# Redesigning a minibinder for a Thermoanaerobacterales spore coat protein

The target was a spore coat protein from a Thermoanaerobacterales bacterium.

Target sequence: MNLNDRDIAYMMLNQHKHEAATLTNFILECSNEQLRMDAQNALEEVFSHQKQIFDIMNQRGWYQIQPADQQQLSKAQQSISTIEQNMMQM

Starting minibinder: MESLAELMKRRAEELEEVVEEGGDADEIEEVVEEALDELEESGLASADVYIFFSLFFDFYVRLARYSEDSEILKERLKSSIKYFKENFS

Backbone model:
């Protein structure tokens, strides 16, 4: 099996998404308060790690966004920029 | 020469064995540290790839510590390792 860095990034991103979904289900079914809290702390770590992986992928240009999705992202960025600019004028 | 995928699968199998045999969190941490040391020394992983695996293996150590008094969390850990291994099949 020949895996490049991008393939591994997607693999590990998927792994973290899987862990988050599974921990969420576990937490929602957990009646033991301390165990529930420990699982919630673990879930928060999964979120932090997934964001780190996601941010690295973006820095390296490994996250492939479909052309339509890229346009939607650009629109969202423009909307945020407009809101910030309006706030500064107040 | 062992590929990155073969190395990570072999180390995941060793981790799975320690967990299945009832290894405590200290034993699991030792296996994780040895795996990450080998990955680093192998030269098979870029700095980015090393970070990806180290974050996930650090999570396993943390989950093992949370699971010391919970068989349900221990089963969660076993499932996670099995799922991780399937990436390298």
């Amino acid at each position: 099996m020949n895996l490049n860095d991008r393939d591994i990034a997607y693999m590990m991103l998927n792994q973290h998404k899987h862990e988050a979904a599974t921990l969420t289900n576990f937490i929602l079914e957990c009646s033991n308060e301390q165990l529930r809290m420990d699982a919630q702390n673990a879930l928060e770590e999964v979120f932090s790690h997934q964001k780190q992986i996601f941010d690295i992928m973006n820095q390296r240009g490994w996250y492939q966004i479909q052309p339509a999705d890229q346009q939607q992202l650009s629109k969202a960025q423009q909307s945020i920029s407009t809101i910030e600019q309006n706030m500064m004028q107040m | 020469m062992e590929s990155l995928a073969e190395l990570m699968k072999r180390r995941a199998e060793e981790l799975e064995e320690v967990v299945e045999e009832g290894g405590d969190a200290d034993e699991i941490e030792e296996v994780v540290e040895e795996a990450l040391d080998e990955l680093e020394e192998s030269g098979l992983a870029s700095a980015d790839v090393y970070i990806f695996f180290s974050l996930f293996f650090d999570f396993y150590v943390r989950l093992a510590r949370y699971s010391e008094d919970s068989e349900i969390l221990k089963e969660r850990l076993k499932s996670s390792i099995k799922y991780f291994k399937e990436n390298f099949s």

All structures and binding effects described here were computed, and none was measured.

## Design 1

The predicted affinity conferred by V49→I + F52→Y + Y83→V fell far below that of the starting design, which remained the template. Binder F52 had nestled among target A9, M12, I53, I56 and W62, but tyrosine reached only I53 and I56, perhaps because its hydroxyl suited this greasy pocket poorly. Binder I49 kept valine's contacts, while V83 lost target H18.

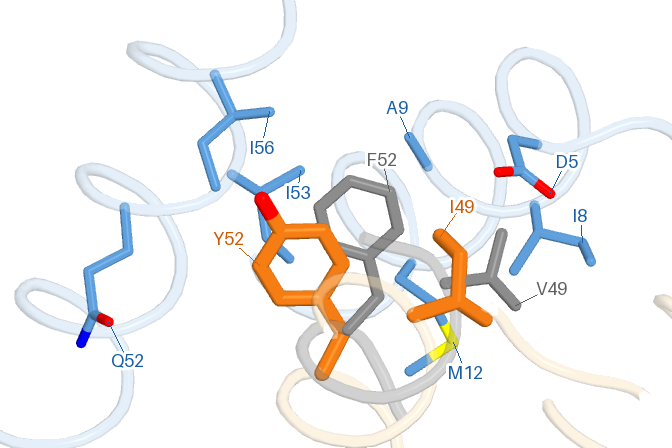
F52→Y and V49→I near target I8, M12, I53 and I56, with old side chains in gray, new ones in orange and target residues in blue. Dashes in these pictures mark polar contacts in a single prediction; some don't hold up in repeat predictions, and the text doesn't count them.

## Design 2

D48→V + I51→L + N87→L seemed to diminish modelled affinity. Binder D48 had formed a salt bridge with target R60, which uncharged valine could not replace, and L87 gave up a hydrogen bond to target Q15. Position 51 only grazed the target either way, so the lost polar contacts were the likelier cause.

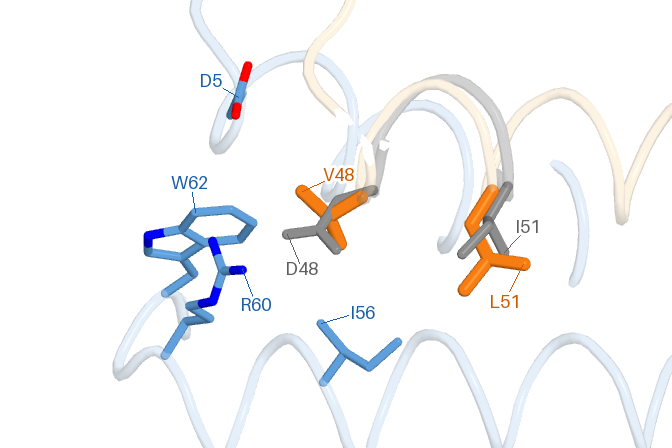
D48→V and I51→L beside target I56, R60 and W62.

## Design 3

With L4→K + D48→Y + R76→A engineered in, the target was expected to find the binder a much looser partner. The variant had no reliable placement on the target, so its contacts could not be read. Two of the template's salt bridges had been removed at once: binder D48 to target R60, and binder R76 to target E19.

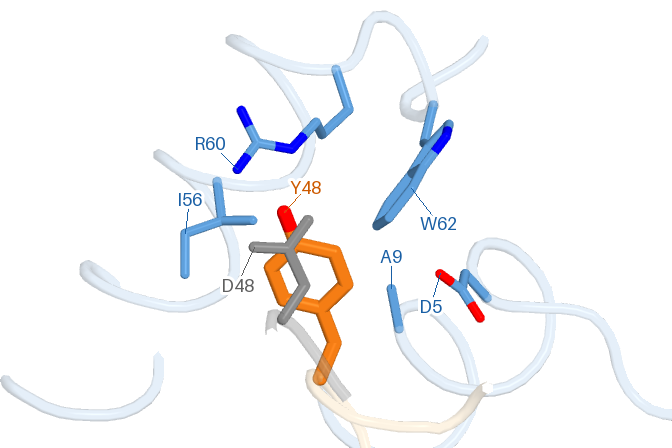
D48→Y near target I56, R60 and W62, with the variant overlaid on the earlier design's pose.

## Design 4

When the binder took on F53→K + R62→F + Y83→L, the result was a large predicted loss of binding. Again, no trustworthy complex emerged. Binder F53 had rested against target I8 and M12, a nonpolar surface probably unwelcoming to lysine. Binder R62's salt bridge to target E45 and Y83's ring against target Q15 and H18 were also removed.

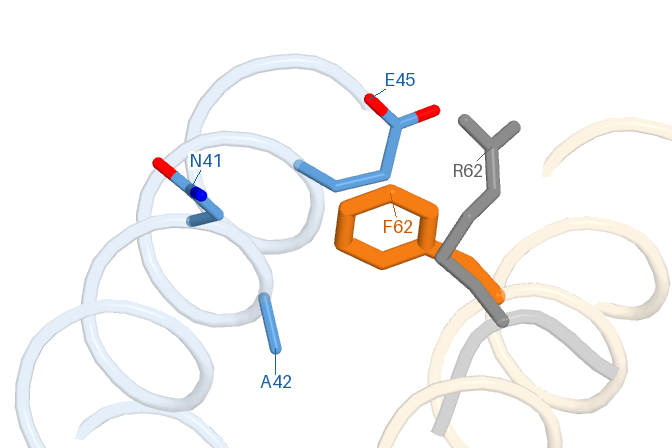
R62→F beside target N41, A42 and E45.

## Design 5

The D48→Y + F52→T + Y60→K variant was predicted to bind far worse, and how it would sit on the target was uncertain. Binder Y60 had hardly touched the target. The more plausible causes were losing the charge that paired with target R60 and putting a small, polar threonine in the pocket that binder F52 had filled.

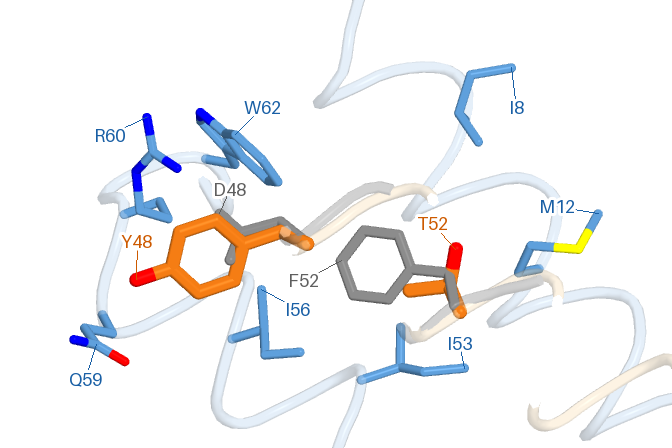
F52→T and D48→Y near target M12, I53, I56, R60 and W62.

## Design 6

For L4→R + Y60→F + F88→W, predicted binding was about flat. Binder W88 kept target L3 and M11, added I8 and M12, and hydrogen-bonded to Q15. Binder R4 formed a salt bridge with target D5, while F60 made no lasting contact. Losses elsewhere, such as binder F84 leaving target M12, may have offset these gains. The template stayed unchanged.

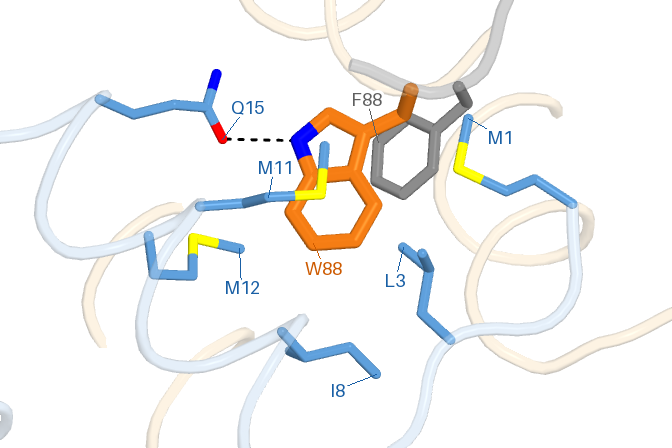
F88→W among target L3, I8, M11, M12 and Q15.

## Design 7

The computed affinity conferred by A5→V + L55→W + F88→R trailed the template's. Binder W55 reached farther than leucine, onto target I53 and I56, but lost a backbone hydrogen bond to H49. Binder R88 abandoned target L3 and M11, nonpolar residues that seemed better matched to an aromatic ring. Binder V5 traded target M1 for L3.

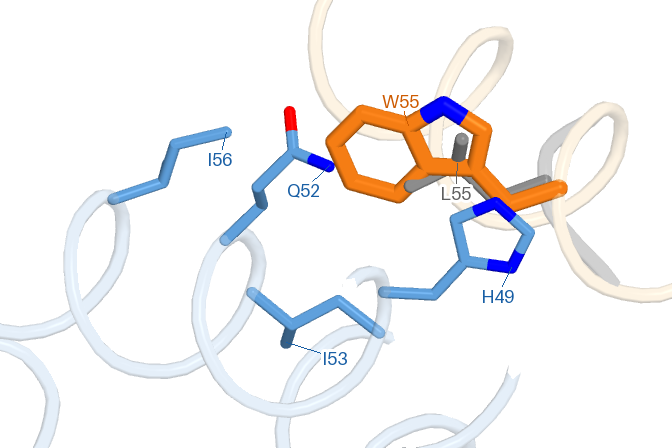
L55→W against target H49, Q52, I53 and I56.

## Design 8

F56→N + L73→M + Y83→H seemed to enhance predicted affinity, and this design became the template. Binder F56 had touched target M12 and the polar Q15, H16 and E19, whereas asparagine touched only M12. Binder H83 stayed against target Q15 and H18 and added a hydrogen bond to Q15, while M73 kept target F26 and L35. Smaller, more polar side chains may have suited this stretch, though no change was tested alone.

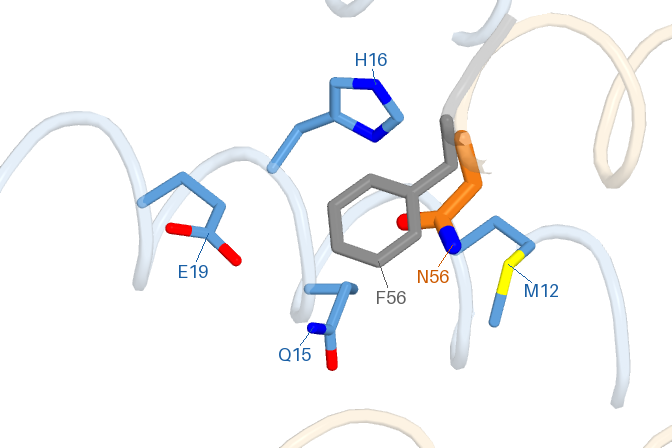
F56→N facing target M12, Q15, H16 and E19.

## Design 9

With R62→H + S80→I + N87→Y built in, the target was expected to find the binder an essentially unchanged partner, so design 8 remained the template. Binder H62 replaced the salt bridge to target E45 with a hydrogen bond. Binder I80 swapped a hydrogen bond to target E19 for packing against E19 and T22, and Y87 bonded to the backbone of target Q15. These exchanges apparently balanced out.

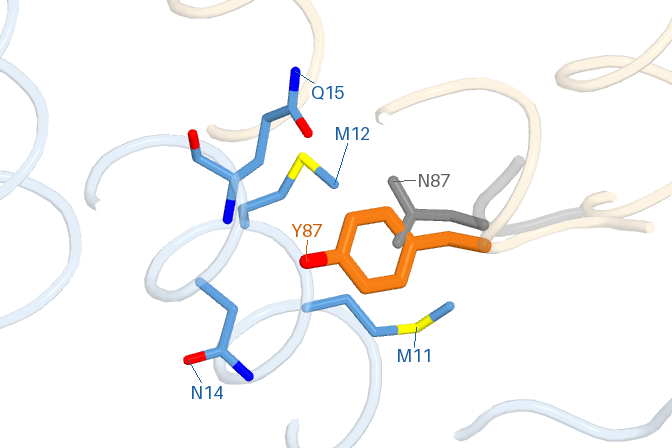
N87→Y near target M11, M12, N14 and Q15.

## Design 10

Giving the binder F52→V + S80→I + F84→L resulted in a steep loss of modelled binding. Binder V52 held only target M12 and I53, letting go of I8, A9, I56 and W62. Binder I80 had been tolerated in design 9, and L84 gained contact with target Q15, so the underfilled pocket was the leading suspect.

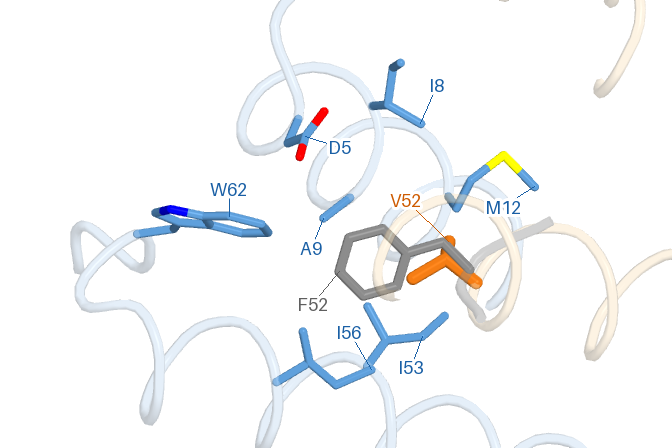
F52→V among target I8, A9, M12, I53, I56 and W62.

## Design 11

The A5→I + D48→N + Y60→R variant was computed to bind much worse. Asparagine has nearly the shape of aspartate but no charge, and binder N48 lost both the salt bridge to target R60 and contact with W62. A new salt bridge from binder R60 to target E19 evidently did not compensate. Binder I5 touched target L3 instead of M1.

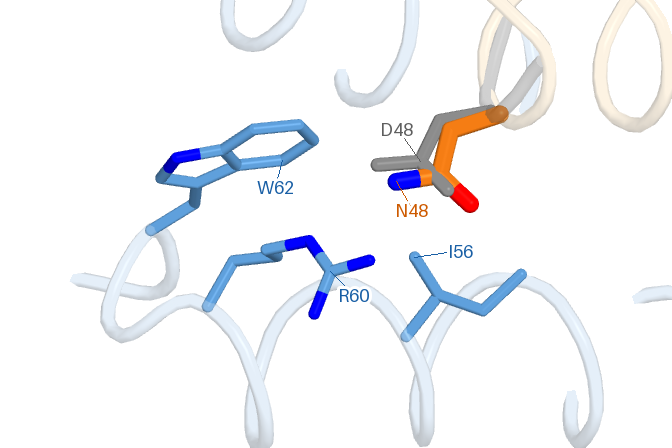
D48→N beside target I56, R60 and W62.

## Design 12

The call for F52→M + M73→R + H83→Q was that predicted binding went down. Binder M52 retained target A9, M12 and I53 but missed I8, I56 and W62, suggesting that a flexible chain could not stand in for the ring. Binder R73 left the nonpolar target F26 and L35, and Q83 lost the hydrogen bond to target Q15.

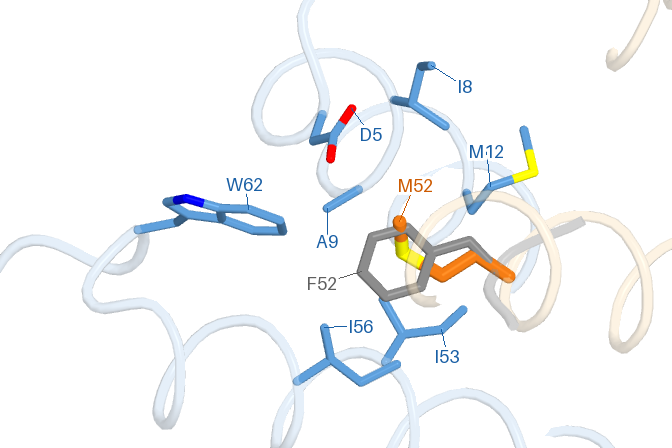
F52→M among target A9, M12, I53, I56 and W62.

## Design 13

The predicted affinity conferred by N56→P + R62→E + S80→K was below the template's. Binder E62 put a negative charge beside target E45, probably turning attraction into repulsion. Binder P56 touched target H16 instead of M12, and proline may have strained its helix. Binder K80 hydrogen-bonded to target T22 in place of E19.

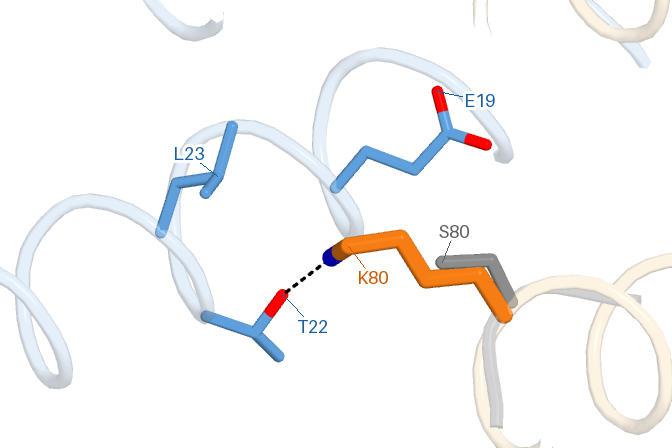
S80→K near target E19, T22 and L23.

## Design 14

L55→Q + S80→K + H83→L seemed to cut modelled affinity sharply. Binder Q55 gained a hydrogen bond to target Q52 but lost contact with I53 and the backbone bond to H49. Binder K80 and L83 both lost hydrogen bonds to target Q15, as did the unchanged N87. Stripping Q15 of these partners plausibly added to the cost.

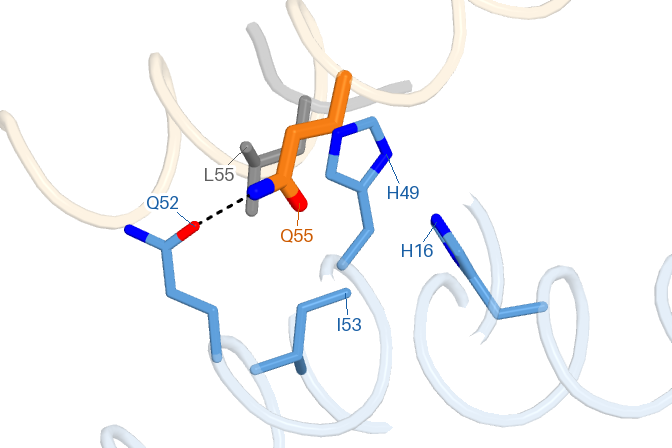
L55→Q beside target H16, H49, Q52 and I53.

## Design 15

With F59→D + Y66→I + F84→L engineered in, the target was expected to find the binder a tighter partner, and this design became the template. Binder F59 had lain against target E19, L23, A42 and V46. Aspartate instead hydrogen-bonded to target H16 and H49, which may have outweighed sitting near the like-charged E19. Binder L63 and R62 picked up target L23 and A42, although R62 lost its salt bridge.

Binder I66 kept target D38 and traded A42 for A39, while L84 added packing and a backbone hydrogen bond at target Q15. The gain could not be assigned to any one change.

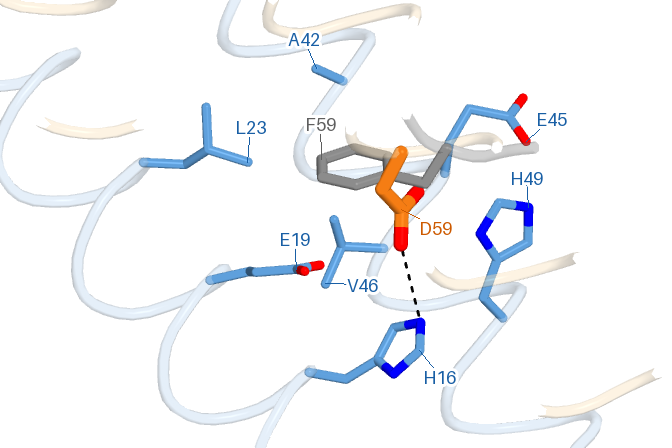
F59→D among target H16, E19, L23, A42, V46 and H49.

## Design 16

When the binder took on F52→V + L55→F + N87→Y, the result was a predicted loss of binding. Binder V52 again reached only target M12 and I53, probably leaving the pocket underfilled. Binder F55 gained target I53 but, like tryptophan earlier, lost the backbone bond to H49. A new hydrogen bond from binder Y87 to the backbone of target D7 did not rescue the design.

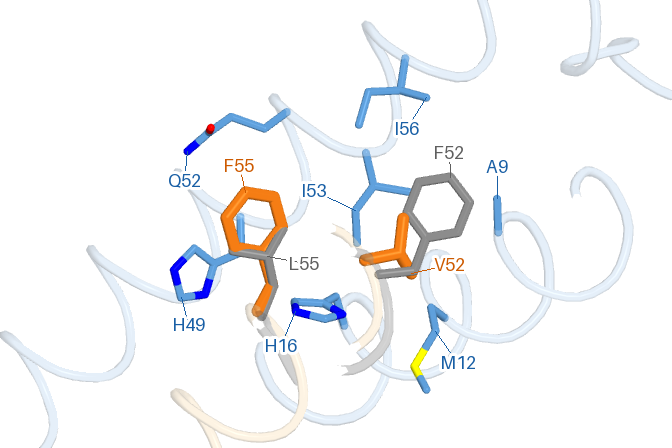
F52→V and L55→F near target M12, H49, Q52, I53 and I56.

## Design 17

The L4→A + L55→A + I66→A variant was predicted to bind far more weakly. Binder A55 kept target H49 but lost Q52, A66 lost target A39, and position 4 gave up only a glancing contact. The shorter side chains probably left gaps, and binder R76 also lost hydrogen bonds to target T22 and N25.

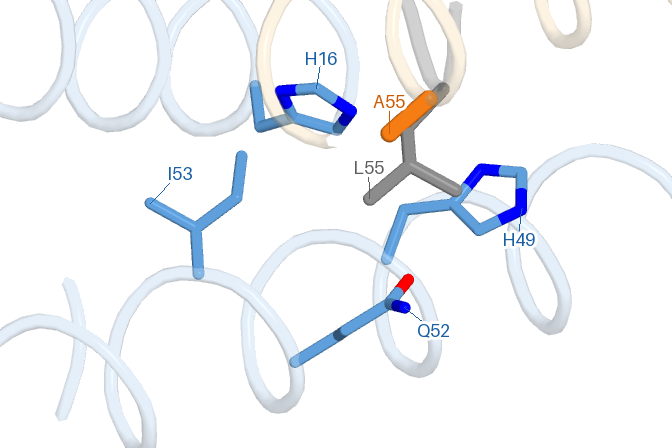
L55→A near target H16, H49, Q52 and I53.

## Design 18

For N56→F + R62→I + L84→I, computed binding was sharply down. Restoring binder F56 regained target Q15 and H16 but removed the hydrogen bond to E19 that asparagine made in this template. Binder I62 kept target A42 and E45. Binder I84 lost steady contact with target M12 and Q15, perhaps because isoleucine branches closer to the backbone than leucine does.

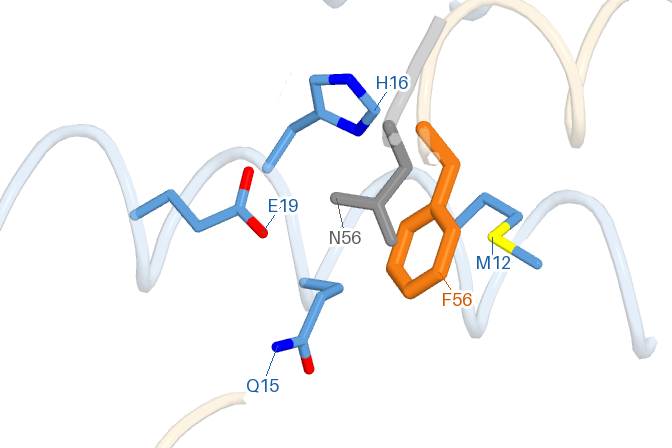
N56→F facing target M12, Q15, H16 and E19.

## The best design

Design 15 was best overall, with a confidently modelled interface and far better predicted binding than the start. It carried F56→N + L73→M + Y83→H from design 8, plus F59→D + Y66→I + F84→L.

Final sequence: MESLAELMKRRAEELEEVVEEGGDADEIEEVVEEALDELEESGLASADVYIFFSLNFDDYVRLARISEDSEIMKERLKSSIKHLKENFS

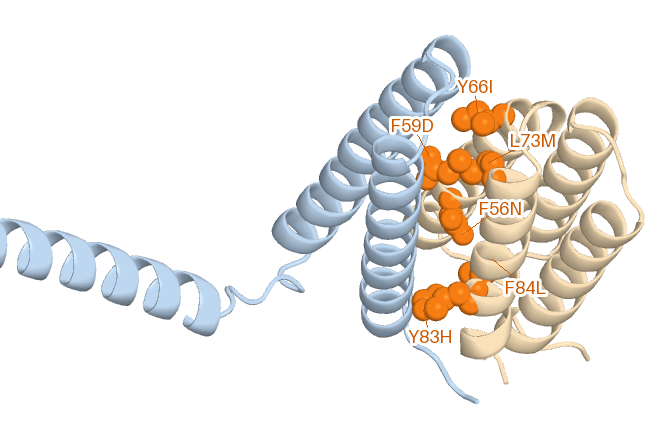
The final complex, with the target in pale blue, the binder in pale orange and side chains that differ from the start as orange spheres.

## What this target wants

The predictions favored keeping binder F52 in the pocket formed by target A9, M12, I53, I56 and W62, D48 paired with target R60, and L55 against target H49 and Q52. Every design that altered one of these fared worse, though always with other changes present. Nearby, they favored nonpolar side chains at binder 49, 53, 84 and 88, covering target L3, I8, M11 and M12.

Around target Q15, H16, E19 and H49, they favored compact hydrogen-bonding residues: binder N56, D59, S80 and H83. Farther along, the preferred design placed binder I66 against target D38 and A39, I72 and M73 against target F26, and R76 against target T22, N25 and E29.

The predictions argued against losing the charge at binder 48, shrinking or enlarging 52 and 55, putting charges at 53, 73 or 88, and placing an acid at 62 beside target E45. Extra contacts alone did not ensure a predicted gain, and both improved designs had replaced a central phenylalanine with a smaller polar residue.